The target was bacterial 2-C-methyl-D-erythritol 2,4-cyclodiphosphate synthase.

Target sequence: MSECRYRVGVGFDSHALVSGRVLILGGVKIEHSKGLLGHSDGDVVIHSLIDALLGASGLPDIGELYPSDDDAYKGISSLSLLKSAYDLVLKNGYEIVNADITIIANEPKISNFKGVMIDTISSKLRTERDNINIKGKTFEGIDGGCESIASISVVMLKSMEGER

Starting minibinder sequence: VPFSPEQLAAIIERAAEIVRRAYRRLKRAGRFDDENFNEDTAEAYMKRARRRLRDLFRAYARGDGDLDEEVLEALRRI

The predicted pose of the binder on its target:
Amino acid sequence: MSECRYRVGVGFDSHALVSGRVLILGGVKIEHSKGLLGHSDGDVVIHSLIDALLGASGLPDIGELYPSDDDAYKGISSLSLLKSAYDLVLKNGYEIVNADITIIANEPKISNFKGVMIDTISSKLRTERDNINIKGKTFEGIDGGCESIASISVVMLKSMEGER
Amino acid sequence: VPFSPEQLAAIIERAAEIVRRAYRRLKRAGRFDDENFNEDTAEAYMKRARRRLRDLFRAYARGDGDLDEEVLEALRRI
Repeated sequence: MSECRYRVGVGFDSHALVSGRVLILGGVKIEHSKGLLGHSDGDVVIHSLIDALLGASGLPDIGELYPSDDDAYKGISSLSLLKSAYDLVLKNGYEIVNADITIIANEPKISNFKGVMIDTISSKLRTERDNINIKGKTFEGIDGGCESIASISVVMLKSMEGER
Repeated sequence: VPFSPEQLAAIIERAAEIVRRAYRRLKRAGRFDDENFNEDTAEAYMKRARRRLRDLFRAYARGDGDLDEEVLEALRRI
């Protein structure tokens, strides 16, 4: 099989919205009555993006590389993990072409924050803003009583052969 | 898992749609005649990305129990 110059990766993460937590999405603190449950900052957008990047480059997933029970990663921000993961992707010989990120949430509305999320993510990945696309969708009105936010990230990488 | 089976099935369908759109974007870019990237290679990588997506969702949804039929059907449609 010929060496492929492009790779596609996919990532997914989701957590429940709960009282008493700060809401952070795409590295952006969002004023809201609830935040996402988890042992990290709960940033499902960044976590799904990390898994997409790792998957596209053939690296282990976020849980294997950054175990939640490893003291080395205790208290680390999701943006710091994103930088660390992308540094590994670059070292593995790939660089980002683009990312297409969908945030699924009934609340809050994402449109007011996606510009800042794009700035934050493109800066961490050292790529142009136009390479990062973010959109919001709702769960289509299914009333489960439990509020949650999910994120699906798709990335394209290209081989960096001769460009490091 | 914080989602009802209906919500999770919808999330799975959205993820599959996003992956399909990423494939269409690559195909539109006209990269298939590259010496190291062709239509067969692109389709092979898209099949692997969809398989990985199914595996990720299966692991996520399984938790401690069997998967709901609605979720299983959504996984099959990936």

All structures and binding outcomes were computed predictions, not measurements.

The E6R/A10V variant was predicted to leave the binder far better able to bind the target. Both positions lay in the binder's first helix. E6 had only grazed target I142, whereas R6 rested against it and formed a salt bridge with target D143. Binder V10 lightly touched the target's T138–I142 loop, where alanine had made no steady contact. A complementary charge and a larger nonpolar group plausibly both suited this acidic, partly hydrophobic loop. The variant became the current lead.

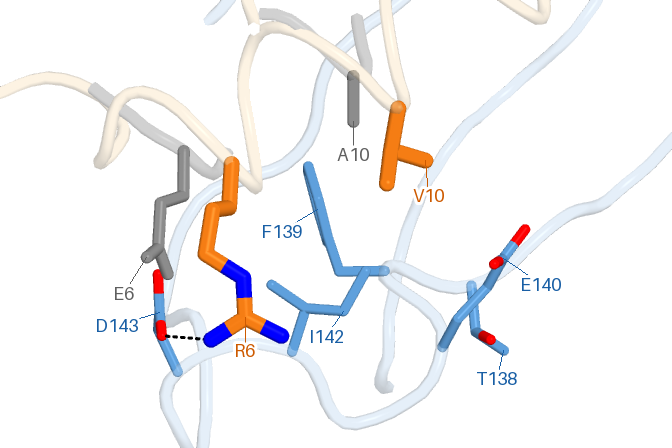
E6R and A10V beside target T138, F139, E140, I142 and D143, with old side chains gray, new ones orange and target residues blue. Here and below, any dashes link polar atoms that lie close in one sampled model; only those that persist from model to model count as bonds in the text.

Predicted binding under R14L/Y45V was severely impaired, and the variant was dropped. In the current lead, binder R14 lay against target I104 and K137 and formed a salt bridge with E140, while Y45, in the second helix, contacted target R7. Leucine could not supply the charge, nor valine the reach, but no reliable complex was modelled to distinguish these explanations.

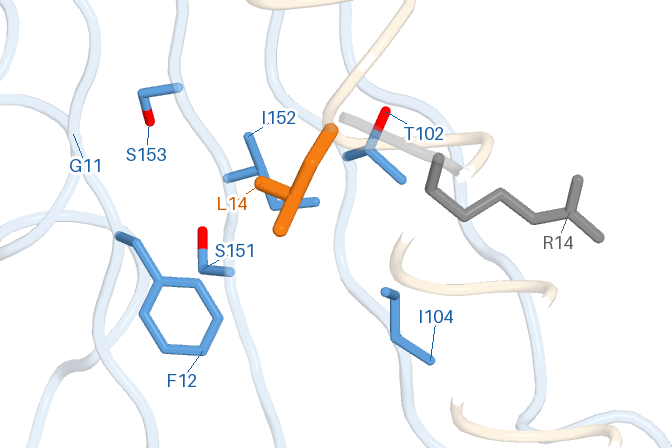
R14L, overlaid on the earlier design's pose, with target F12, T102, I104 and I152.

F3K/R14Q, compared with the current lead, produced much looser predicted binding. F3, in the binder's N-terminal loop, had nestled among target S14, F139, C146 and S148, whereas lysine found no stable partner. Q14 still reached target I104 and K137 but lost the salt bridge to E140. Either loss could have mattered, and neither mutation was kept.

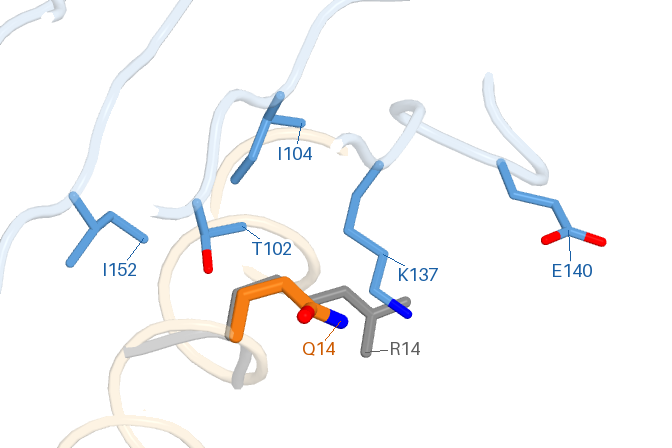
R14Q with target I104, K137 and E140.

In the R21F/A29Y variant, the modelled interaction was greatly weakened, and no dependable pose emerged. Binder R21, in the first helix, had paired with target D100 despite the like charge of nearby K135, and A29 had touched target Y6. Phenylalanine may have been a poor match for that charged patch, although tyrosine's added bulk could also have contributed. Both were discarded.

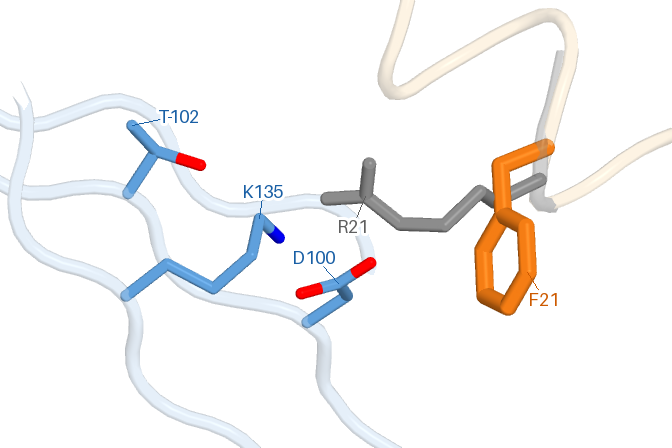
R21F with target D100, T102 and K135.

With F3Y/I11V/A29E/F57N, predicted affinity fell sharply, and the binder could not be placed with confidence. Binder I11 had sat among target F12, I104, F139 and I152, and F57 had met F12 from the second helix. The mutations shrank the first of these hydrophobic side chains and made the second polar, while adding a hydroxyl to the F3 ring and a charge beside target Y6. No single cause could be assigned, and the current lead stood.

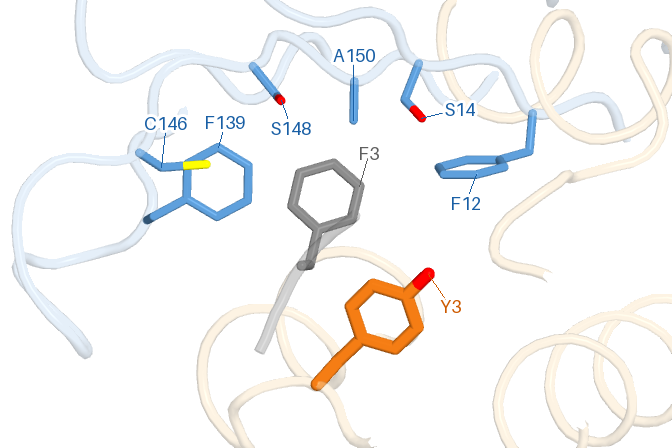
F3Y, overlaid on the earlier design's pose, with target S14, F139, C146 and S148.

The binder bearing D33S was predicted to underperform the current lead by a wide margin, yielding no credible complex, and was set aside. D33, at the end of the first helix, had only brushed target R5. Its charge may have helped near that arginine, but so faint a contact did not explain so large an effect.

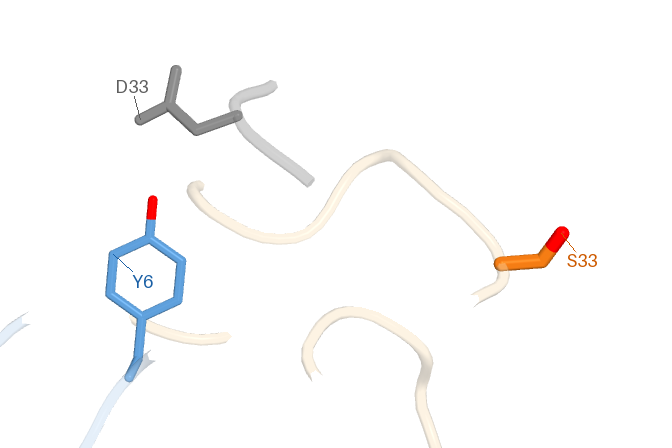
D33S, overlaid on the earlier design's pose, with target Y6.

The S4T/A29E/A49V/L53F variant was expected to leave the binder better able to bind. In the second helix, V49 made firm contact with target V8, which alanine had merely skimmed, and F53 kept leucine's contact with target V10 while also reaching I152. E29 touched target Y6, as alanine had. T4 lost serine's hydrogen bond to target D143, and binder R6 lost its salt bridge to the same residue. Fuller coverage of the hydrophobic strands may have outweighed these losses. All four mutations were carried forward in the new current lead.

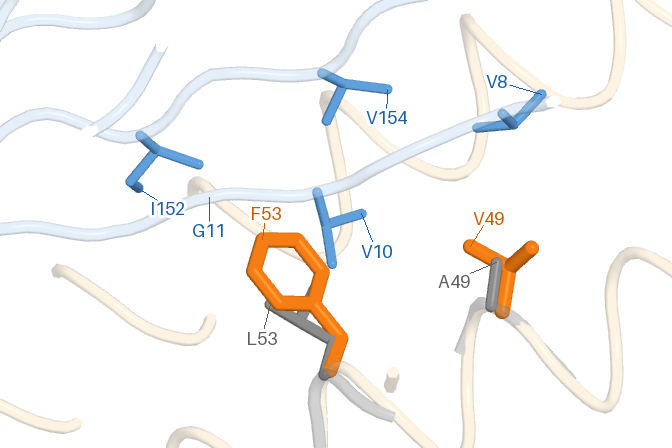
L53F and A49V with target V8, V10 and I152.

Computed binding under F3R was heavily impaired, with no trustworthy pose, so F3 was retained. Tested alone, this mutation suggested that the site formed by target S14, F139, C146 and S148 suited an aromatic ring better than a flexible, charged chain.

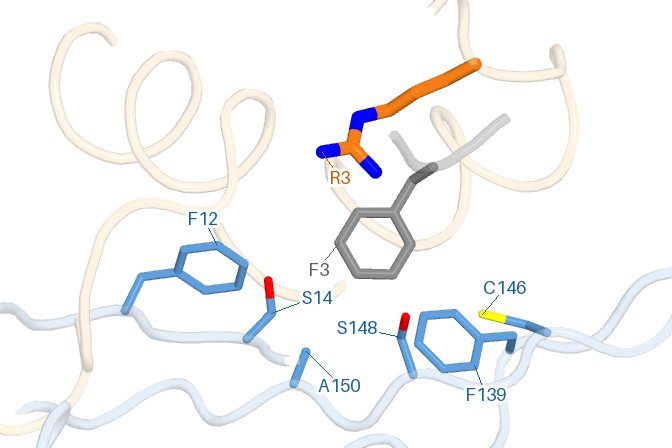
F3R, overlaid on the earlier design's pose, with target S14, F139, C146 and S148.

V10A in the binder produced far looser predicted binding than the current lead. Valine had leaned on target F139, whereas alanine touched I142 in a shifted pose that also separated binder F3 from target S14 and binder Q7 from target F139 and C146. This isolated reversion suggested that valine helped seat the first helix against the target loop, and valine was kept.

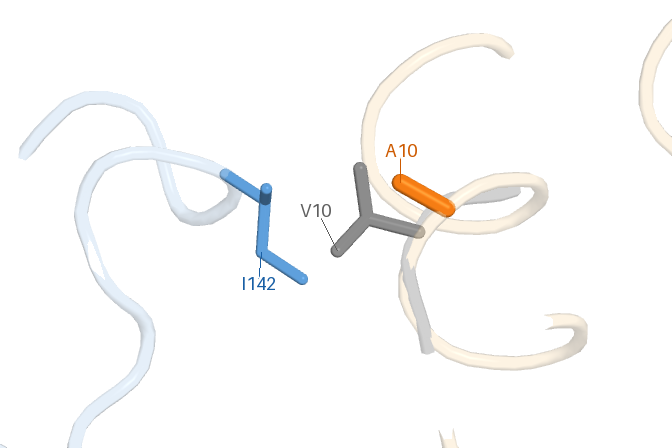
V10A with target I142, the old binder overlaid on the new pose.

In the F3L/R14L variant, the predicted interaction was markedly weakened. Binder L3 still met target S14 and F139 but no longer reached C146 or S148. L14 preserved the contacts with target I104 and K137 and removed the like-charge pairing with K137, but gave up the salt bridge to E140. Nonpolar character alone was apparently insufficient at one or both positions, and the variant was rejected.

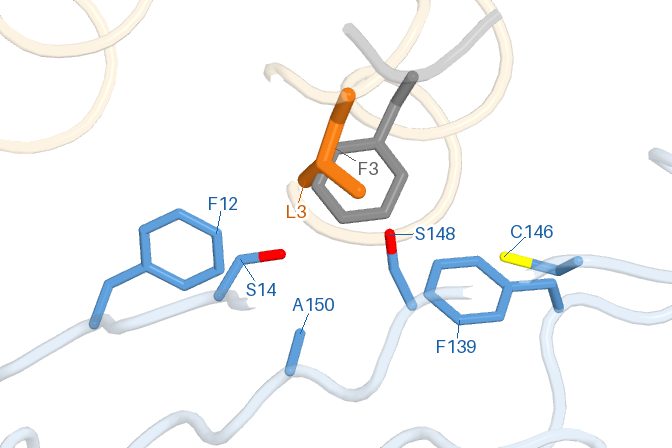
F3L with target S14, F139, C146 and S148.

When the binder was modified through Q7I/E29W, its predicted affinity fell steeply. In the first helix, I7 kept glutamine's contact with target F139 but lost C146, and binder F3 lost touch with F139. W29 extended beyond target Y6 to V97 and M156. Disturbed packing around F139 or excess bulk at binder position 29 could have been responsible. The current lead was unchanged.

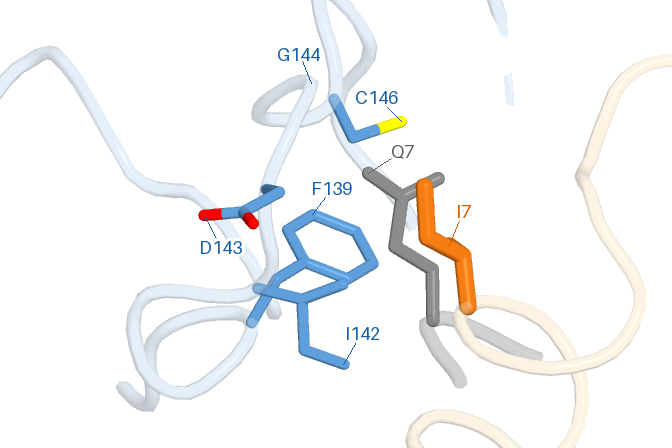
Q7I with target F139, I142 and C146.

The binder bearing A15E greatly underperformed the current lead in the prediction and was not pursued. A15, in the first helix, had faced target I152. No convincing complex was obtained with glutamate, probably because a larger, charged group was difficult to bury against that hydrophobic strand residue.

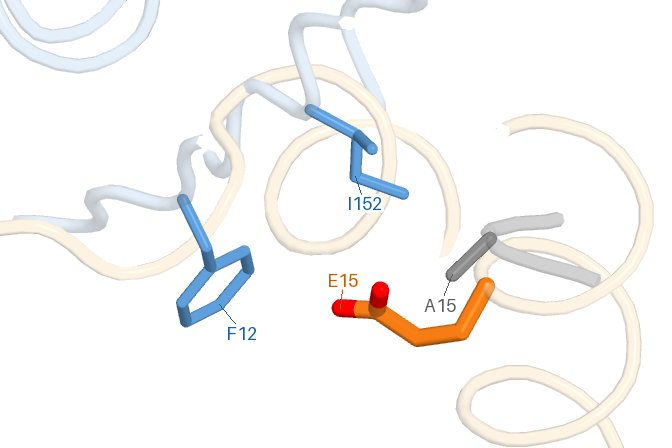
A15E, overlaid on the earlier design's pose, with target F12 and I152.

The Y45H variant was predicted to leave the binder about as able to bind as before. Histidine, like tyrosine, lay against target R7 and hydrogen-bonded to the backbone of V8, although it made less contact with V8 otherwise. A ring bearing a hydrogen-bonding group thus appeared sufficient here. With no clear gain, Y45 was retained.

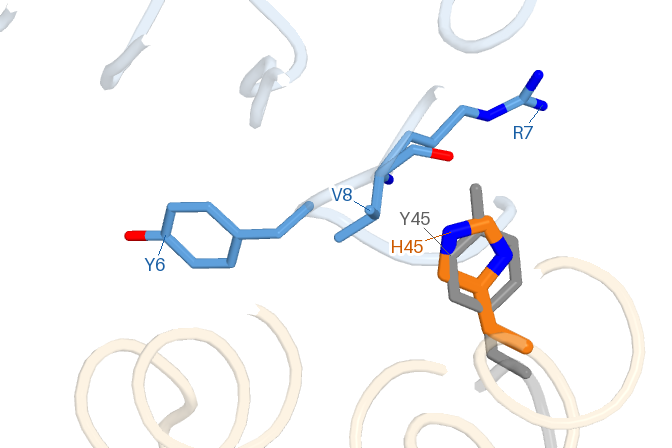
Y45H with target Y6, R7 and V8.

Predicted binding under A22M/E29L was impaired. Binder A22, in the first helix, had lightly touched target V8, V154 and M156, whereas methionine pressed against V154, V155 and M156. L29 added target M156 to the existing Y6 contact. The added contacts did not account for the decline, although crowding around M156 was possible. Neither mutation was adopted.

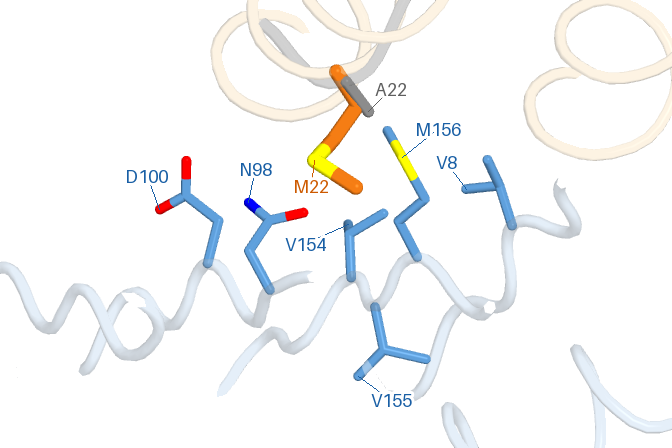
A22M with target V8, V154, V155 and M156.

E29V produced tighter predicted binding than the current lead, which it replaced. Valine, like glutamate, contacted target Y6. Nearby, binder D33 gained a backbone hydrogen bond to target R5 and D34 came to rest against R5, while binder F37 left target C4. A compact nonpolar group may have fitted the Y6 ring better and let the end of the helix settle against the target.

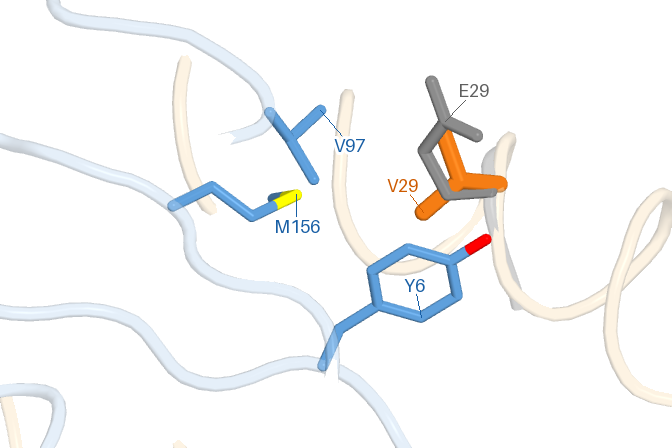
E29V with target Y6, V97 and M156.

In the R14H/R21Q/R25L/D33I variant, the computed interaction was greatly weakened. Binder H14 and Q21 lacked the salt bridges to target E140 and D100, respectively. L25 lost arginine's contacts with target N98 and M156, and I33 lost the hydrogen bonds to target R5 and Y6. The combined loss of polar contacts along the first helix was a likely cause, and the variant was discarded.

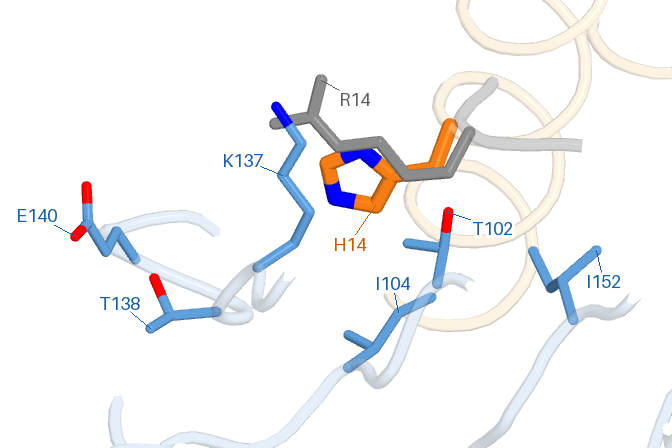
R14H with target I104, K137 and E140.

The best design overall was therefore the E29V variant, predicted to bind far better than the starting binder. Relative to the start, it carried S4T, E6R, A10V, A29V, A49V and L53F.

Final sequence: VPFTPRQLAVIIERAAEIVRRAYRRLKRVGRFDDENFNEDTAEAYMKRVRRRFRDLFRAYARGDGDLDEEVLEALRRI

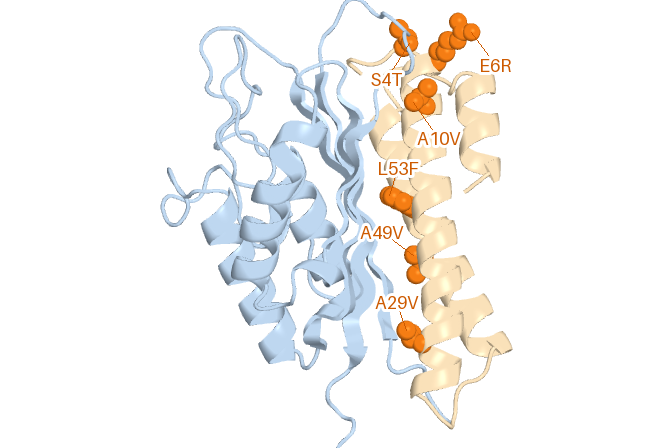
The final complex, with the target pale blue, the binder pale orange and side chains differing from the start shown as orange spheres.

The predictions favored a binder that covered the target's hydrophobic strands and held the F139 loop. Near that loop, they favored phenylalanine at binder position 3 and valine at 10. Across the strands, binder I11 and I18 and a small A15 met target I152 and its neighbors, while V49 and F53 covered target V8 and V10, and L56, F57 and Y60 surrounded target F12. Valine at binder position 29 suited target Y6.

Around this core, the predictions favored arginines at binder positions 14 and 21, opposite target E140 and D100, although these were only changed alongside other positions. They also favored aspartate at 33 and a hydrogen-bonding ring, tyrosine or histidine, at 45. Changes to avoid were charged residues at binder positions 3 or 15, alanine at 10, serine at 33 and combinations that removed the arginine salt bridges to target E140 or D100. Larger side chains at 22 and 29 brought no predicted benefit in the combinations that introduced methionine, leucine or an aromatic ring there.